Researcher: The target is an acyl-CoA thioesterase from Actinomycetota. Its site comprises strands with neighbouring helices and loops.

Target sequence: MFVHRERVRFRDLDPMGHVNNAVFLTYIESARVEFLRHLGAAPTLDDMGIIVARAEIDFRAPVRLGDEVEVSVSASRFGDKSFDLEHELRVDGKVVAEAKTVLVSYDYSKREPVPIPDEWREKLAA

Starting 64-residue minibinder: RRRSPVADVVSQPGSNPRVILDFDLDSLLDDGFFRATVTITDFDTGDVDVYDIDVADKDAFVFN

The predicted pose of the binder on its target:
Amino acid sequence: MFVHRERVRFRDLDPMGHVNNAVFLTYIESARVEFLRHLGAAPTLDDMGIIVARAEIDFRAPVRLGDEVEVSVSASRFGDKSFDLEHELRVDGKVVAEAKTVLVSYDYSKREPVPIPDEWREKLAA
Amino acid sequence: RRRSPVADVVSQPGSNPRVILDFDLDSLLDDGFFRATVTITDFDTGDVDVYDIDVADKDAFVFN
């Protein structure tokens, strides 16, 4: 299981001193990019042929300045043109959020979904 | 300027929201913007709120 770590920044906080809920999705995006880079599947933005089609997130507990958020990444489903990643977000071992994202292999020049490249499928399944 | 409904949802004692963002991939043709539907479900009551928003590419999760 791949784990990415985020240090909470002051700019992430709402006026109540909690990480804004929308920022959790940014932490997930960072974890996804790092996961794909770790696998050698996404070296640059020009080489990334994916787009987010759906994101589901359950918020369990607030996050504050000084916390370090650990974001797990695991692949859970493969279709022909899409795949799912699942995430747990933890602070000090406590789950603060859970998420699932649906990613679509996408040709931006043709503006259409395309089959997941075989190389990507092999790396994500490992 | 629309602000994110996700940013307005605060985890409170006794509140466990589920937020679902569905992106309309066909709407990408509109000058780099996506249309998205945000569905917020209150886990405790089952109440559902739905919002339609326009989202710029990488800024999809960052709103004013």

Modeller: All structures and outcomes here are computed, with effects judged by comparing predicted interfaces, and none is measured.

Researcher: What does P17S/V62H do, in the binder's first strand and C-terminal loop?

Modeller: Predicted affinity is much higher, making this candidate the best design so far. Serine keeps proline's backbone hydrogen bond to target F59 without the packing, and binder N16 also bonds to F59. Position 62 trades a faint contact with target T26 for one with E29. Serine may suit strand pairing better, but neither mutation can be credited alone.

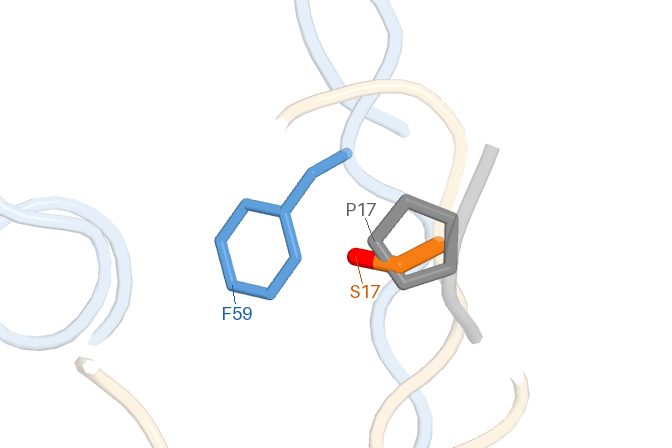
P17S beside target F59, with the old side chain gray, the new one orange and target residues blue. Dashes in these pictures mark polar contacts in a single prediction; only those that persist from model to model count as bonds in the text.

Researcher: And S17A at that same position?

Modeller: Predicted affinity is about the same, so serine stays. Either residue makes the backbone bond to target F59, suggesting that serine's hydroxyl is dispensable.

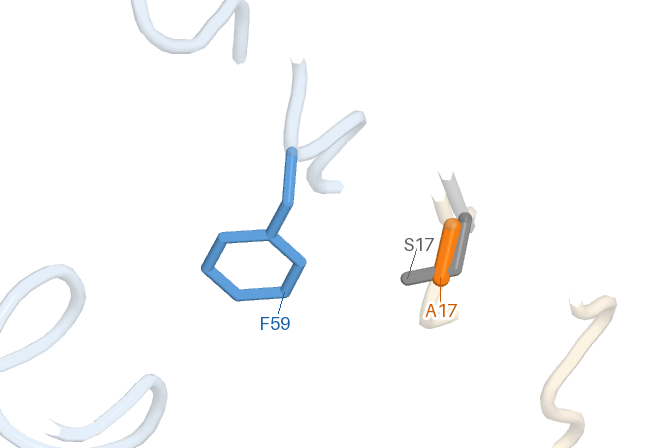
S17A beside target F59.

Researcher: What about F63L, in the C-terminal loop?

Modeller: It is expected to help and is carried forward. Phenylalanine has no consistent partner, whereas leucine nestles against target L25 and V52, and binder A60 gains a backbone bond to V52. A smaller, branched hydrophobe probably fits this patch better.

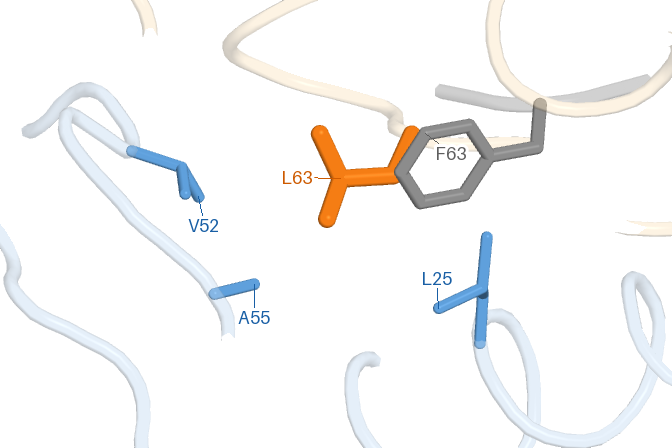
F63L near target L25, V52 and A55, with the old binder overlaid on the new pose.

Researcher: How does A7M fare in the first helix?

Modeller: This candidate is less likely to bind, by the model. Methionine rests against target A22, which alanine only grazes, but binder V10 loses target F59 and binder S11 loses its hydrogen bond to target N20. The added bulk may displace the helix.

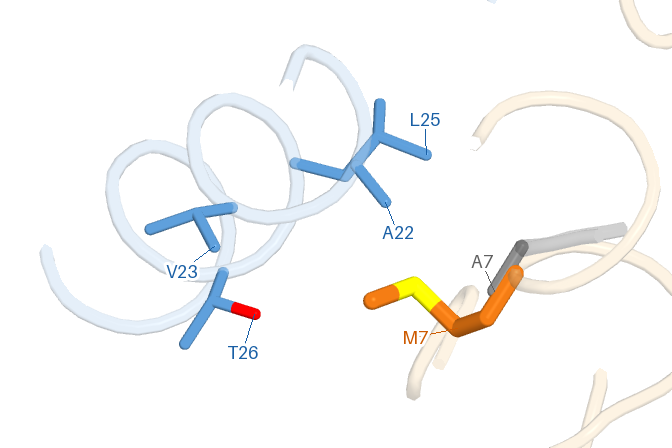
A7M near target A22, V23, L25 and T26.

Researcher: What happens with L21H, in the first strand?

Modeller: Predicted affinity is far lower. Histidine keeps the backbone bond to target A55 but packs against target L25 instead of A55, and the pose shifts. A polar ring seems poorly suited to these nonpolar neighbours.

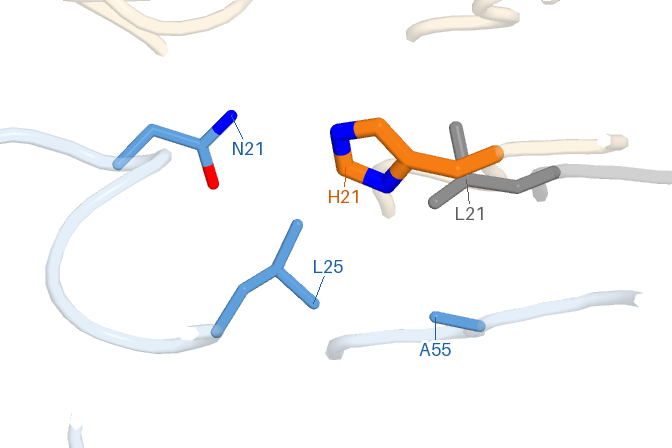
L21H near target N21, L25 and A55.

Researcher: And V10L/L21F, in the first helix and strand?

Modeller: The pair is expected to hurt. Both larger residues retain hydrophobic contacts, with position 10 adding target A22 and position 21 adding target L25. However, binder S11 loses target N20, and binder D57 loses target Y108 and R111. Crowding is plausible, though either mutation could be responsible.

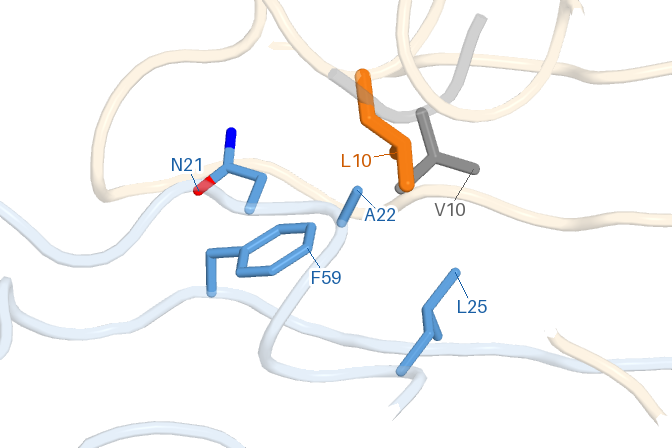
V10L near target N21, A22, L25 and F59.

Researcher: What does D57L do in the second helix?

Modeller: Predicted affinity is higher, and this becomes the best design so far. Aspartate touches target Y108 and forms a salt bridge with R111; leucine gives up that bridge and lies against target Y106 and Y108. Covering these aromatic rings apparently outweighs the charge pair.

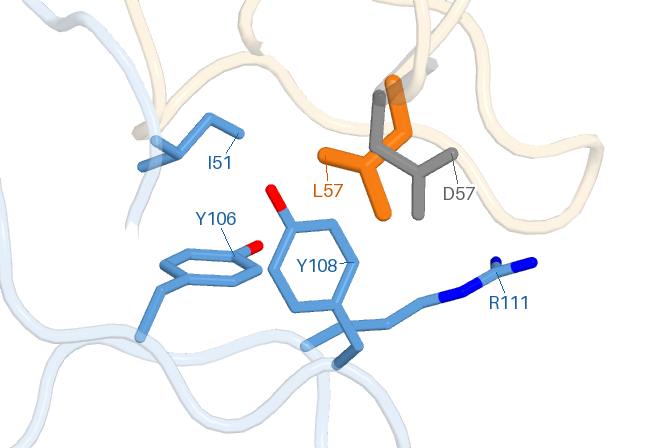
D57L near target I51, Y106, Y108 and R111.

Researcher: How about F23I, in the first strand?

Modeller: Predicted affinity is essentially unchanged, so phenylalanine remains. Isoleucine keeps the backbone bond and packing with target A53 but no longer reaches V52. An aromatic ring appears unnecessary here.

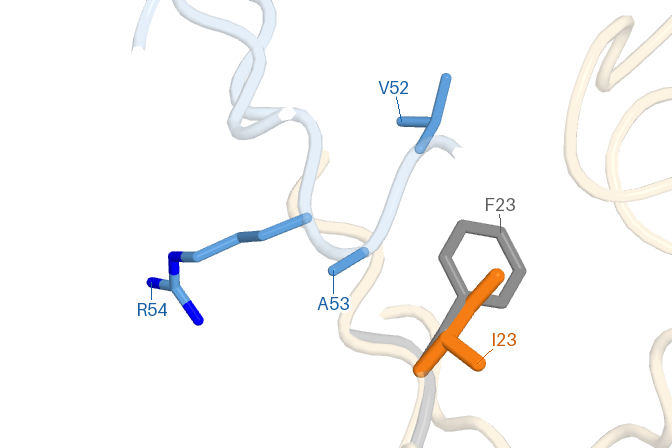
F23I near target V52, A53 and R54.

Researcher: And F23K?

Modeller: By the model, it is far less likely to bind. Lysine retains the contacts with target A53 and replaces packing against V52 with a hydrogen bond to its backbone. That probably cannot repay the cost of drawing a charge out of water onto a nonpolar surface.

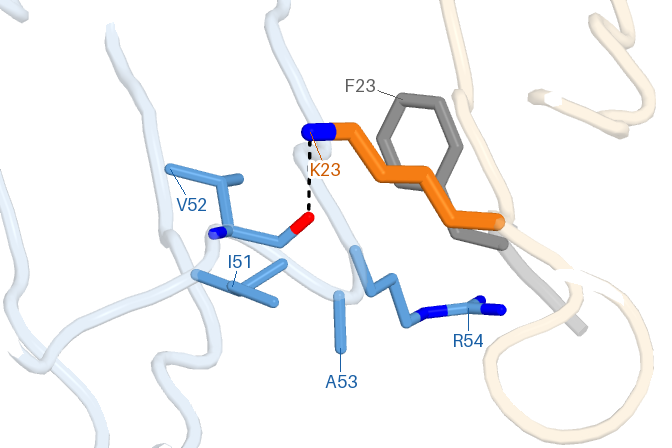
F23K near target I51, V52, A53 and R54.

Researcher: What about S11L, in the first helix?

Modeller: It is expected to hurt. Serine hydrogen-bonds to target N20, while leucine only brushes N20 and N21. These polar amides seem to favor a small hydrogen-bonding partner.

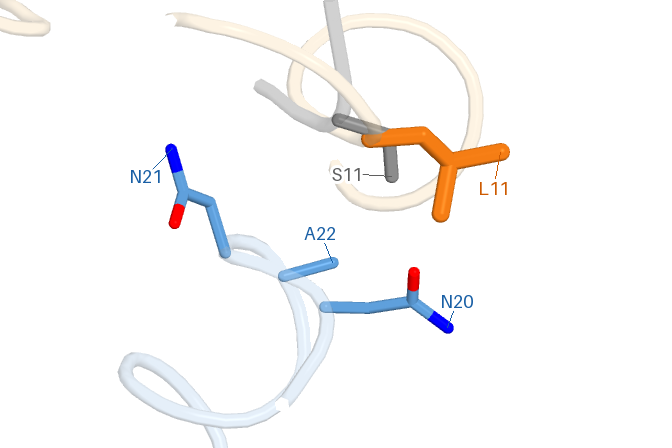
S11L near target N20, N21 and A22.

Researcher: Back in the second helix, what does L57V do?

Modeller: Predicted affinity is lower. Leucine contacts target Y106 and Y108, but the shorter valine scarcely reaches Y108. Length evidently matters alongside hydrophobicity.

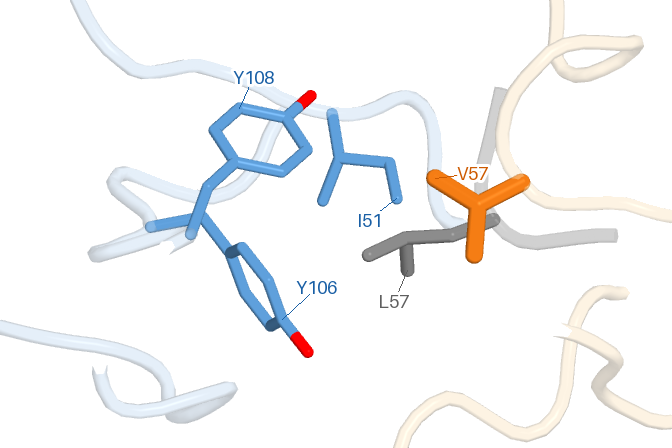
L57V near target I51, Y106 and Y108.

Researcher: And L63W, in the C-terminal loop?

Modeller: The model makes this candidate less likely to bind. Tryptophan leaves leucine's place against target L25 and V52 and only skims E29 and R32, while binder N64 loses target A22. The ring is probably too large for the patch.

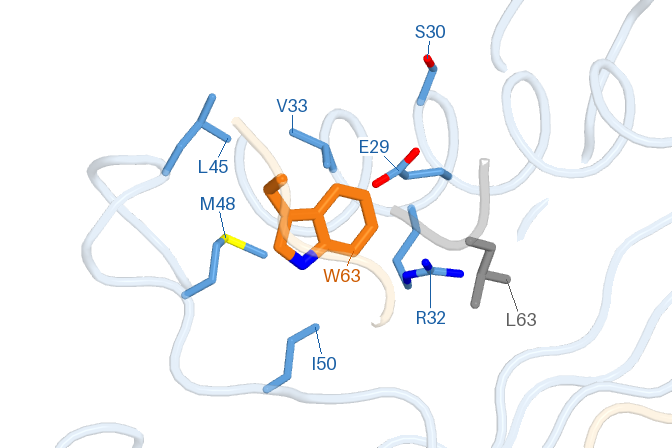
L63W near target E29, R32 and their neighbours, with the old binder overlaid on the new pose.

Researcher: How does F23D fare in the first strand?

Modeller: It is expected to hurt greatly. Aspartate keeps the contacts with target A53 but loses V52. Isoleucine loses that packing too without penalty, so the likelier cause, as with lysine, is charge in a hydrophobic setting.

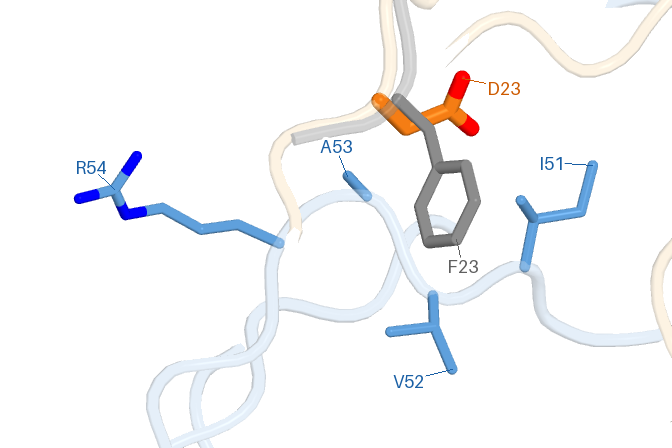
F23D near target I51, V52, A53 and R54.

Researcher: What about L63Y?

Modeller: Predicted affinity is lower. Tyrosine retains target L25 but not V52, and binder A60 loses its backbone bond to V52. Phenylalanine, tryptophan and tyrosine all trail leucine, suggesting that this loop position accommodates aromatic rings poorly.

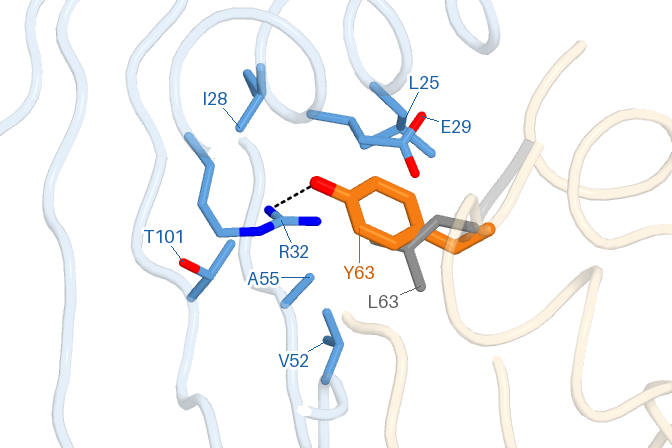
L63Y near target L25, V52 and surrounding residues.

Researcher: And L21P/L28R, in the first strand and the following loop?

Modeller: This candidate is much less likely to bind, by the model. The leucines contact target A55 and R111 respectively, but the variant cannot be placed reliably. Proline lacks the backbone NH used in strand pairing, and arginine could repel target R111; either explanation is conjecture.

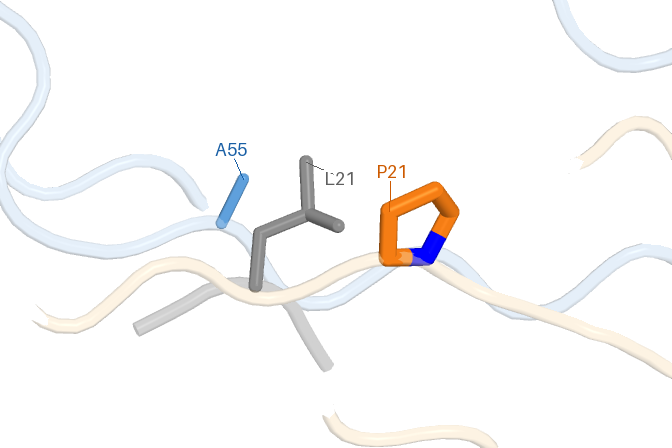
L21P beside target A55, with the variant overlaid on the earlier design's pose.

Researcher: What does S17W do in the first strand?

Modeller: It is expected to hurt. Tryptophan preserves the backbone bond to target F59 and adds packing against N21 and F59, so local contacts do not explain the result. Farther away, binder L57 loses target Y106, and binder F61 loses target P43.

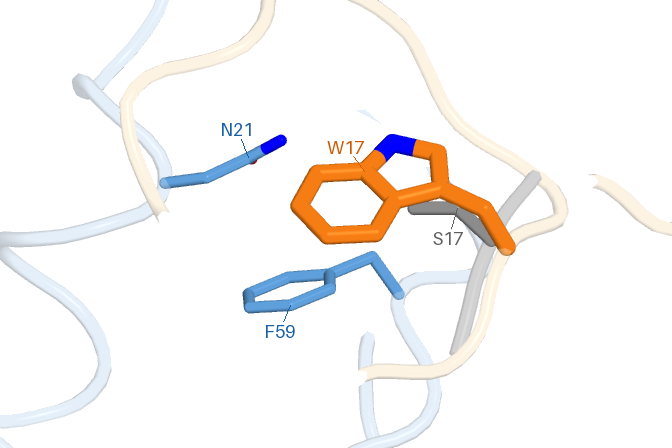
S17W near target N21 and F59.

Researcher: How about the loop mutations N16I/L29F?

Modeller: Predicted affinity is lower. Position 16 remains at the fringe of target F59 and R60, while position 29 loses its slight contact with target R111. Binder D30's backbone bond to R111 also disappears, hinting at a disturbed loop, but the mutations' effects cannot be separated.

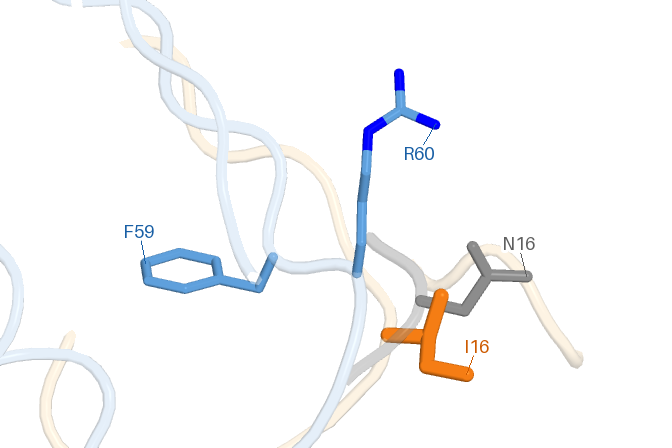
N16I near target F59 and R60.

Researcher: And P13A, in the loop after the first helix?

Modeller: It is more likely to bind, by the model, and is kept. Alanine preserves the backbone bond to target N21 and adds packing against F59. Binder G14 and S15 gain backbone bonds to target N21 and A61 respectively. Removing proline's constraint may let the loop settle closer.

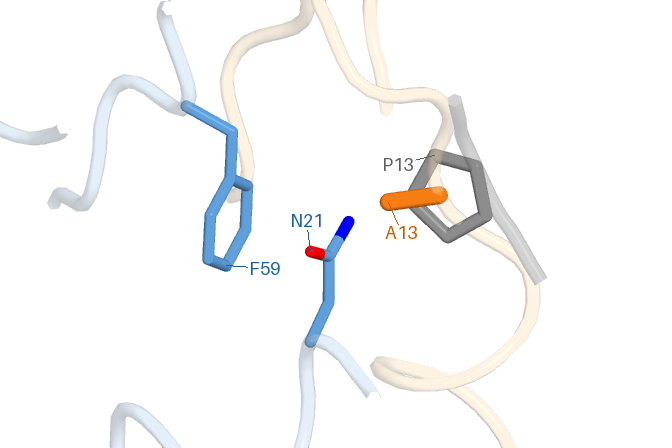
P13A near target N21 and F59.

Researcher: What happens with R18V, in the first strand?

Modeller: Predicted affinity is lower. Valine touches target E56 and D58 but cannot make arginine's salt bridge to D58. That bridge seems worth having despite the like charge of target R60 nearby.

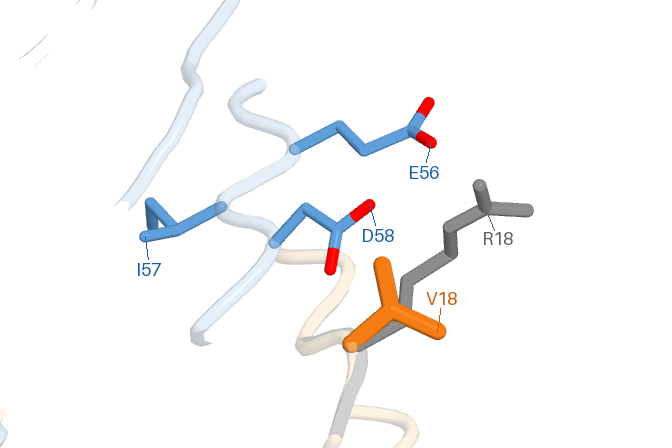
R18V near target E56, I57 and D58.

Researcher: Which candidate is best overall?

Modeller: The one carrying P13A/P17S/D57L/V62H/F63L, with a confidently modelled interface and much higher predicted affinity than the start.

Its sequence: RRRSPVADVVSQAGSNSRVILDFDLDSLLDDGFFRATVTITDFDTGDVDVYDIDVALKDAFHLN

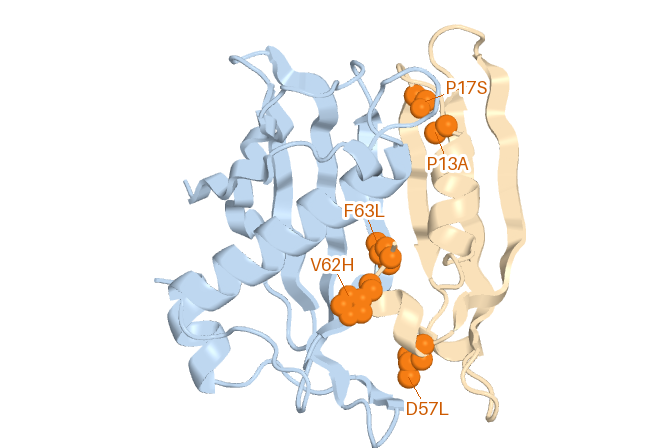
The final complex, with the target pale blue, the binder pale orange and side chains that differ from the start as orange spheres.

Researcher: What does this target want from a binder?

Modeller: The predictions favor a strand whose positions 17, 19, 21 and 23 pair with the backbone of target F59, I57, A55 and A53. Along that binder strand, they prefer a small residue at 17, arginine at 18 facing target D58, leucine at 21, and a hydrophobe such as phenylalanine or isoleucine at 23.

Elsewhere on the binder, they favor serine at 11 for target N20, alanine at 13 near target F59, leucine at 57 against target Y106 and Y108, and leucine at 63 against target L25 and V52.

They most strongly disfavor charge at binder position 23, histidine at 21, and L21P/L28R together. They also argue against bulky replacements at 7, 11 and 17, a shorter side chain at 57, and aromatic rings at 63.